Our target is an anti-sigma factor antagonist from Cellulomonas. The site is a largely helical stretch of its surface, with a few loop residues alongside, and the binder is a nanobody.

Here is the target: MPDVGGVGHTHPMDGRRGSQGRLDVHAEGPVLRVVLVGAVDLVVRERDAPALWRALEAPAVRDVEVDASGVTFLDSMGLSVLVRLARDAAERGVALRMAAVSPRVADLLEQTGVGDWMATLADAR

And here is the starting nanobody: DVQLVESGGGLVQPGGSLRLSCAASGFTFSSYNMGWFRQAPGKEREFIGAILPGDGIAFYAVSEWGRFTISRDNSKNTLYLQMNSLRPEDTAVYYCAAGGIFSGIRPERYDYWGQGTLVTVSS

Backbone model:
Amino acid sequence: MPDVGGVGHTHPMDGRRGSQGRLDVHAEGPVLRVVLVGAVDLVVRERDAPALWRALEAPAVRDVEVDASGVTFLDSMGLSVLVRLARDAAERGVALRMAAVSPRVADLLEQTGVGDWMATLADAR
Amino acid sequence: DVQLVESGGGLVQPGGSLRLSCAASGFTFSSYNMGWFRQAPGKEREFIGAILPGDGIAFYAVSEWGRFTISRDNSKNTLYLQMNSLRPEDTAVYYCAAGGIFSGIRPERYDYWGQGTLVTVSS
Repeated sequence: MPDVGGVGHTHPMDGRRGSQGRLDVHAEGPVLRVVLVGAVDLVVRERDAPALWRALEAPAVRDVEVDASGVTFLDSMGLSVLVRLARDAAERGVALRMAAVSPRVADLLEQTGVGDWMATLADAR
Repeated sequence: DVQLVESGGGLVQPGGSLRLSCAASGFTFSSYNMGWFRQAPGKEREFIGAILPGDGIAFYAVSEWGRFTISRDNSKNTLYLQMNSLRPEDTAVYYCAAGGIFSGIRPERYDYWGQGTLVTVSS
């Protein structure tokens, strides 16, 4: 089931799909709450993710909670945000939890094995 | 016709280093998720790590954390695996693989495979 060249897809309905998605970061004590909504793609990564990377550097952060229940579309650029977040959190000893995911996100994490990989990071601590 | 050709394998002493290369042709290299896998005799094929297209975010099996580095040079259509602090248990045939953007860690989701290069770690 090869899905080649999916990077940078545009949605059929809207040539501005990226402008309608977002990534929000909320620091709540030692918890960094990350909310992903809509079409999460290269535009969201370039515009919104830098705040996430800066927030993750704060020494007070001990947990990251990701709410992706509102995600309607996710391509390789959006997936790379989750992959980097999981990798960087693990390197810092920060626990990461996918608190909620949409069916689309759940399917992609399962099909790619990225969900299993994230679980191995949690087990290794 | 897609081709992936690994090179750089050989005999190395424990604690040593080795850099593997994978030359790719026949597809748009920069658009593919590239991965490294290995298979020791009598064992199942094991995920080592992968590097996503675009900004080149790499991720690794937990067991290889800190020892291995994956990089890609899209101008040369070449994937690299730098291996440091090698141990006898790293002895295996090493394979590069290419797949669509959502291939992840599962070997069955990778579309193209090289023939492999043997790495032997032995004193």

Both the structures and the binding changes come from a model's assessment of each predicted interface, not from measurement. Residues are numbered sequentially along each chain, without an antibody numbering scheme. Every mutation is in the nanobody, and each variant is built on and compared with the running best, initially the starting design.

We begin in CDR3 with R106->N. The arginine forms salt bridges with the target's E110 and D116, hydrogen-bonds to the E110 backbone, and lies against T112 and G113. The mutation is predicted to diminish binding. The variant cannot be placed reliably, but a short, neutral asparagine presumably cannot replace those charge pairs.

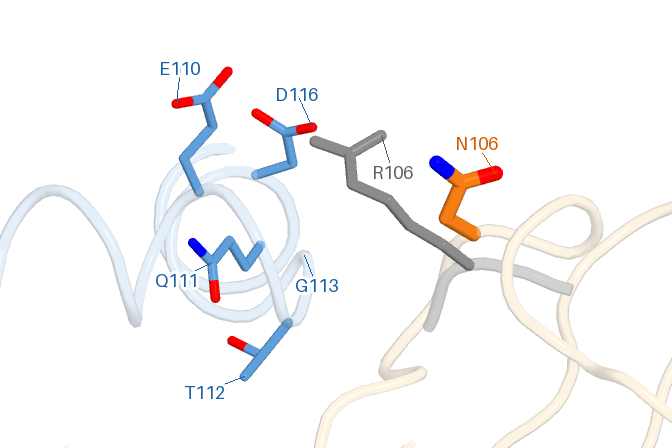
R106->N, with the old side chain gray, the new one orange, and target residues including E110 and D116 blue. Only one of the repeated predictions is pictured each time, with dashes for its possible hydrogen bonds; the text follows the consensus of the predictions, so the two can differ.

Now take I105->N together with R106->Y. Besides the arginine, this replaces an isoleucine that rests on the target's G113 and W117 and shares a backbone hydrogen bond with T112. Predicted binding falls, and the pose is uncertain. Losing either the hydrophobic contact or the positive charge could be responsible.

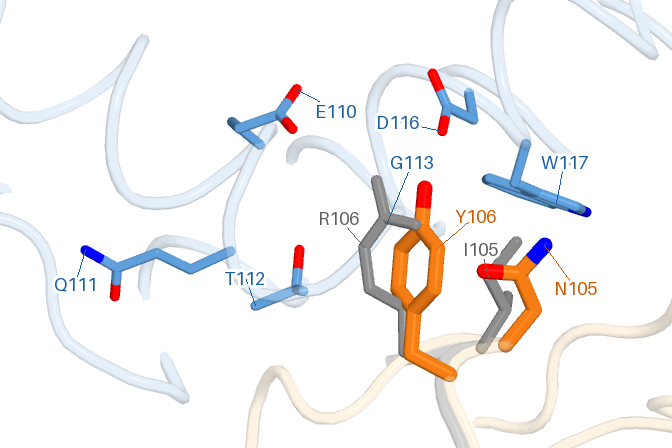
I105->N and R106->Y laid onto the earlier pose, near target residues E110, T112, D116 and W117.

Further along CDR3 comes R109->L. This arginine touches the target's Q111 and hydrogen-bonds to its backbone. Leucine is expected to diminish binding. There is no trustworthy pose to inspect, though the loss of that hydrogen bond may contribute.

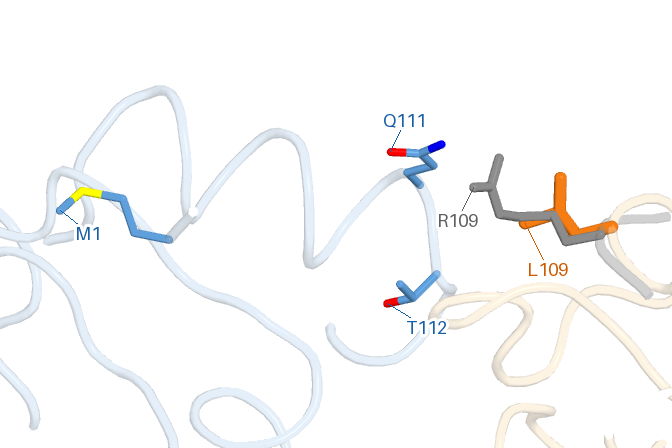
R109->L beside target residues Q111 and T112.

What about R109->Y, which offers the same Q111 a ring and a hydroxyl? The prediction is diminished binding, so the starting design stays. Without a dependable pose, contacts cannot tell us why.

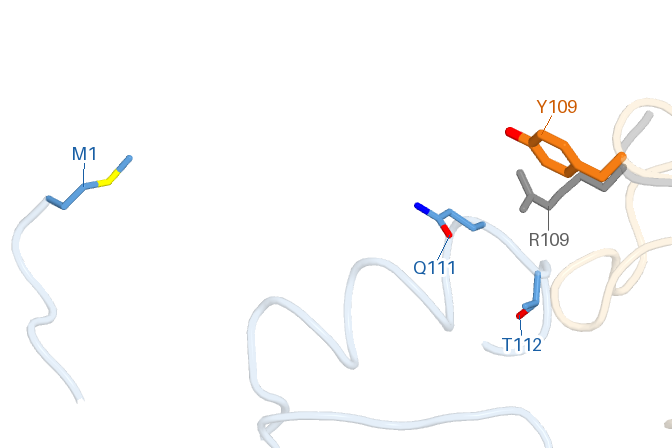
R109->Y beside target residues Q111 and T112.

Over in CDR2, I57->L reshapes a side chain that leans on the target's R84. This is predicted to boost binding, and it becomes the running best. Leucine keeps R84 and also reaches V83 and R87 on the same helix. Moving the branch one carbon outward probably lets it lie more snugly along that surface.

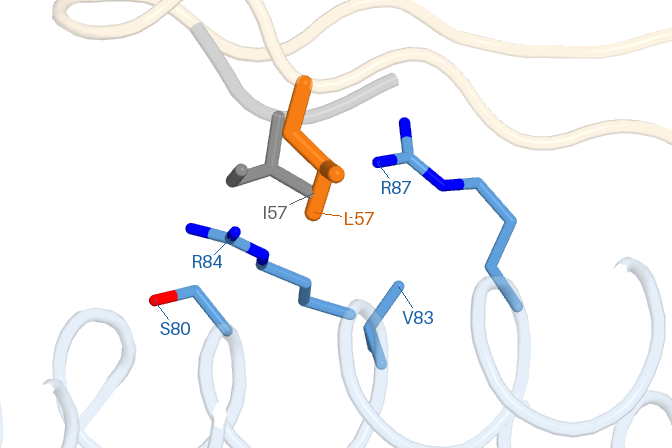
I57->L with target residues S80, V83, R84 and R87.

Nearby, F59->I replaces a ring that sits against the target's V83 and W117. Modelled binding diminishes, and no reliable placement emerges. Isoleucine is still hydrophobic, so the reach and flat face of phenylalanine may be what matter here.

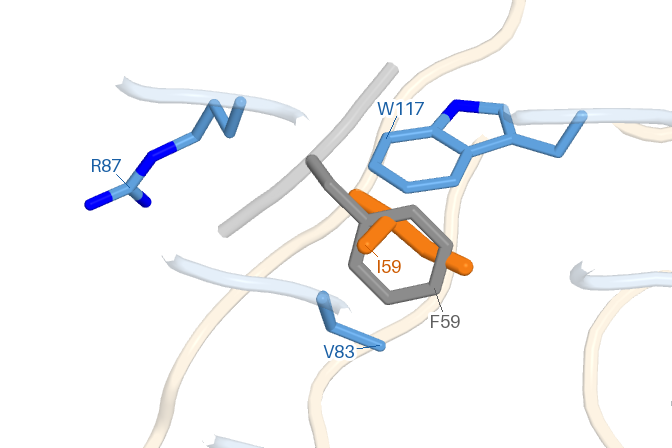
F59->I with target residues V83, R87 and W117.

Back in CDR3, consider I105->P, at the isoleucine whose backbone pairs with the target's T112 while its side chain covers G113 and W117. Proline is predicted to diminish binding. It still touches G113 and W117, but the hydrogen bond disappears, and the nanobody's R109 loses contact with T112. Proline has no amide hydrogen and constrains the loop, either of which could spoil the pairing.

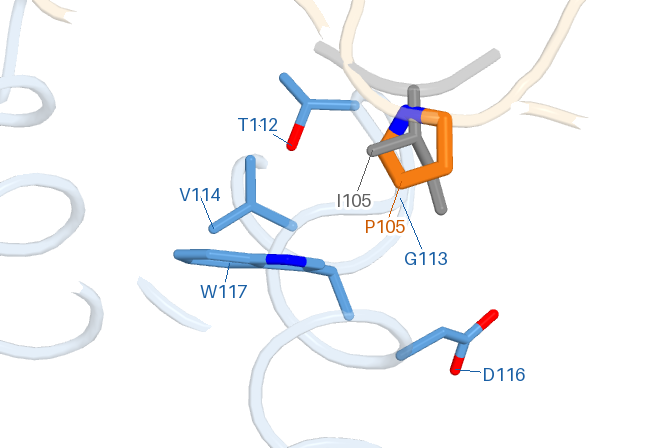
I105->P with target residues T112, G113 and W117.

Next is F102->I. In the running best, this CDR3 ring meets the target's S76, L79, V83 and V114. Predicted binding is essentially unchanged, and we keep phenylalanine. Isoleucine retains only S76 and L79, and the nanobody's R109 slips off T112, which suggests that the lost contacts are dispensable in this setting.

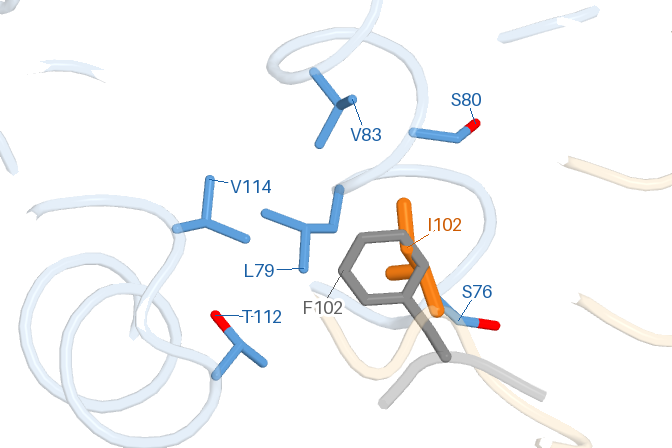
F102->I with target residues S76, L79, V83 and V114.

Now we pair A58->T with R109->I. The CDR2 alanine hydrogen-bonds through its backbone to the target's R87, while the arginine currently rests on T112. Together they are predicted to boost binding greatly, and both are carried forward. Each new residue keeps its predecessor's contact, while the nanobody's F102 trades V83 and V114 for the target's D75 and L108. CDR3 may be settling into a better fit, but we cannot assign the gain to either mutation alone.

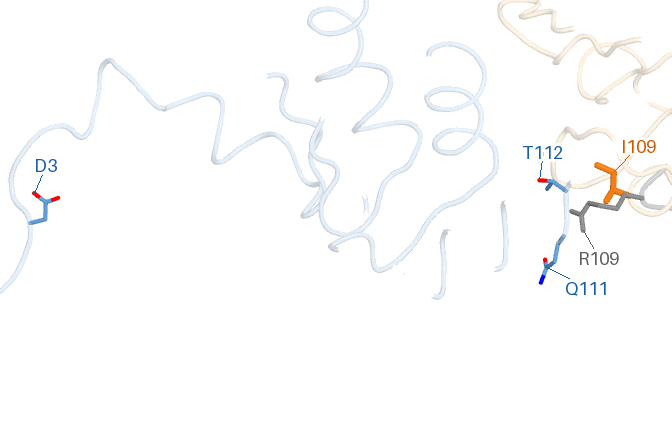
R109->I with target residues D3, Q111 and T112.

G104->S adds a side chain to a CDR3 glycine that only grazes the target's T112 and V114. The computed effect is diminished binding. Serine contacts T112 and hydrogen-bonds to its backbone, but the nanobody's R106 loses its own backbone bond to T112. The new hydrogen bond apparently comes at the expense of a more useful one.

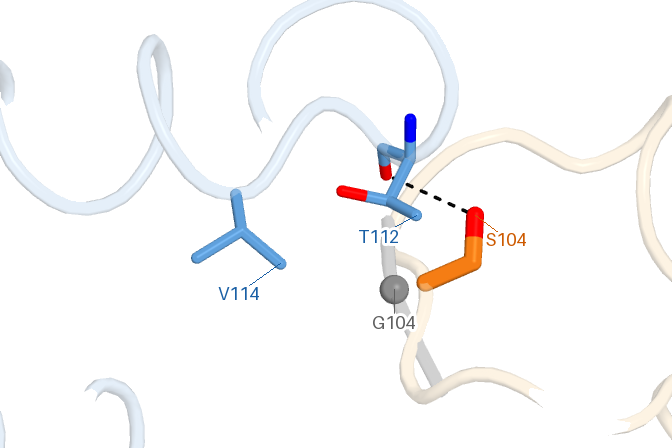
G104->S with target residues T112 and V114.

One position earlier, S103->F puts a large ring where serine merely brushes the target's L79, T112 and V114. Predicted binding gets a boost, making this the running best. The ring lies across the target's S76, L79, S80 and V83. The nanobody's L57 also gains S80 and its I109 gains Q111, while its W65 leaves A90 and its F102 leaves T112. The benefit could come from covering the helix, or from how the loop sits once serine is replaced.

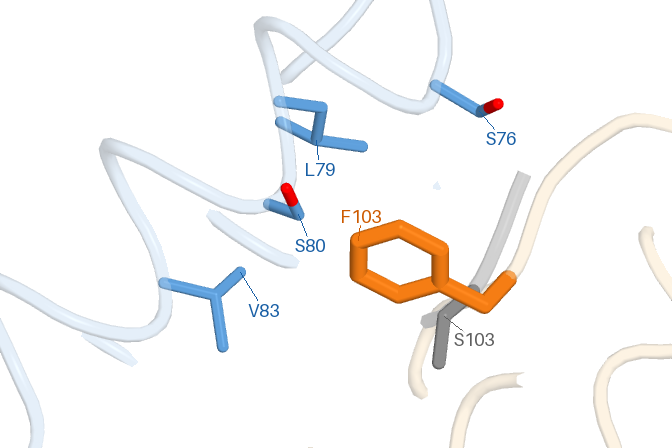
S103->F with target residues S76, L79, S80 and V83.

With that ring next door, we return to G104->S, the glycine still just skimming the target's T112 and V114. This time binding is predicted to diminish sharply. Serine again bonds to the T112 backbone as the nanobody's R106 loses that link. R106 picks up a hydrogen bond to the Q111 backbone, but I109 comes away from T112. Both results suggest that this turn needs glycine's small size or flexibility.

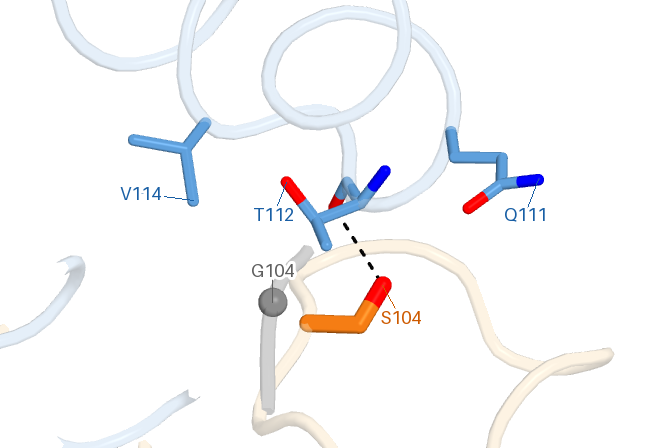
G104->S with target residues Q111, T112 and V114.

Consider F103->G with I109->R. The ring covers the target helix from S76 to V83, and the isoleucine touches Q111 and T112. The result is a large drop in predicted binding. Glycine scarcely reaches T112, and arginine keeps only Q111. The nanobody's F102 shifts off D75 and L108, and its R106 loses the backbone bond to T112. The disturbance seems to spread through CDR3, though we cannot separate the two mutations' shares.

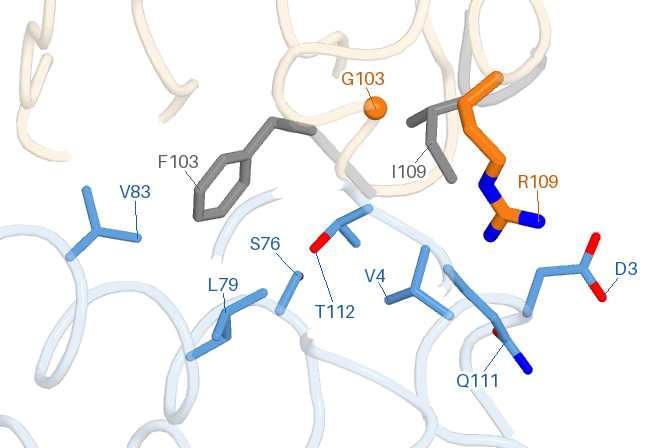
F103->G and I109->R with target residues S76, L79, V83, Q111 and T112.

Another pairing is L57->I with I109->R. Leucine lies along the target's S80, V83 and R84, and isoleucine against Q111 and T112. This variant is expected to diminish binding greatly. The nanobody adopts a different pose, with I57 on the target's L96 and M118 and R109 in a salt bridge with E110. The replaced residues may jointly help to position the binder, and a new salt bridge is no guarantee of a better interface.

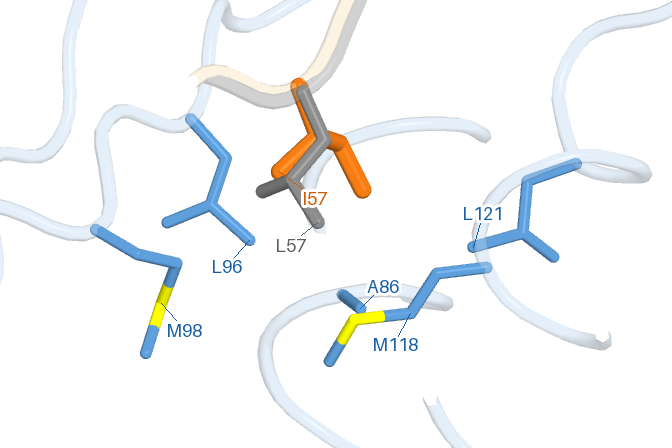
L57->I with the old binder laid onto the new pose, near target residues L96 and M118.

I105->Y brings an aromatic ring to the position touching the target's G113 and W117. Here the model predicts diminished binding. Tyrosine keeps those contacts and the backbone bond to T112, and adds D116, while the nanobody's I109 loses Q111. The contacts offer no clear explanation, although the extra bulk may nudge the loop.

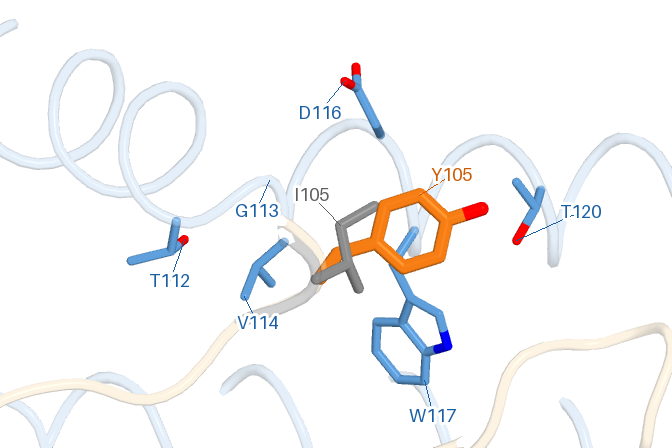
I105->Y with target residues T112, G113, D116 and W117.

I109->T puts a smaller, more polar residue where isoleucine meets the target's Q111 and T112. Binding is predicted to diminish. Threonine holds on to T112 alone, so it may lack the necessary nonpolar reach. Since leucine fared poorly in the starting design, shape or context probably matters too.

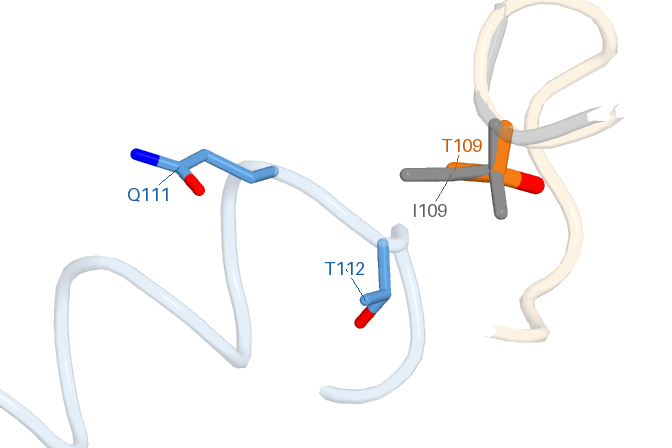
I109->T with target residues Q111 and T112.

F103->T exchanges the ring on the target's S76, L79, S80 and V83 for a small, branched side chain. Predicted binding holds about steady, and phenylalanine stays. Threonine makes only glancing contacts, but the nanobody's F102 picks up the target's L79 and T112. That neighbor may compensate, so the ring's coverage is unlikely to be the whole reason it outperforms serine.

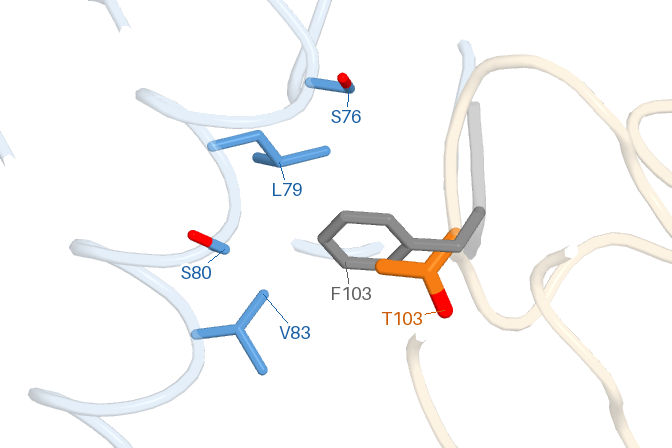
F103->T with target residues S76, L79, S80 and V83.

The overall best design therefore carries I57->L, A58->T, S103->F and R109->I. Its interface is modelled with confidence, and it is predicted to bind far better than the start.

Its sequence is: DVQLVESGGGLVQPGGSLRLSCAASGFTFSSYNMGWFRQAPGKEREFIGAILPGDGLTFYAVSEWGRFTISRDNSKNTLYLQMNSLRPEDTAVYYCAAGGIFFGIRPEIYDYWGQGTLVTVSS

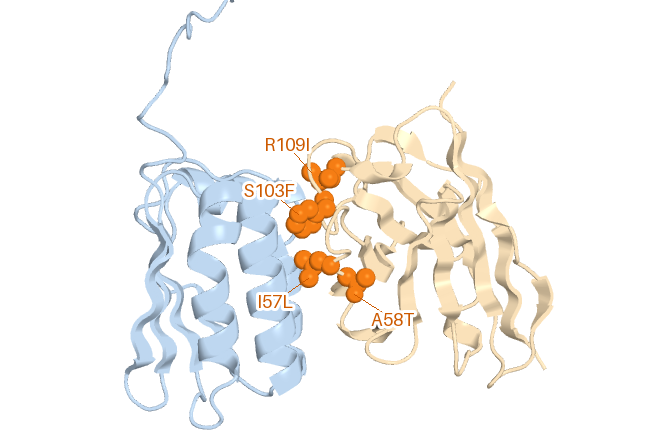
The whole final complex, with the target pale blue, the nanobody pale orange, and side chains that differ from the start as orange spheres.

So what does this target want from a binder? In CDR2, the predictions favor leucine at 57 along the target's S80, V83 and R84, and phenylalanine at 59 against V83 and W117. The binder's T58 bonds to R87 through its backbone, though its separate value is unknown. Framework residues Y60, V62 and W65 extend the interface but go untested.

In CDR3, they favor glycine at 104, isoleucine at 105, and arginine at 106 facing the target's E110 and D116, with the backbones of 105 and 106 bonded to T112. Isoleucine at 109 suits the target's Q111 and T112. Positions 102 and 103 are more forgiving: phenylalanine serves at both, but isoleucine at 102 and threonine at 103 each do about as well where tried.

The predictions argue against removing the charge at 106, putting serine at 104, or placing proline or tyrosine at 105. Throughout, they favor judging a new contact by what it costs the rest of the loop.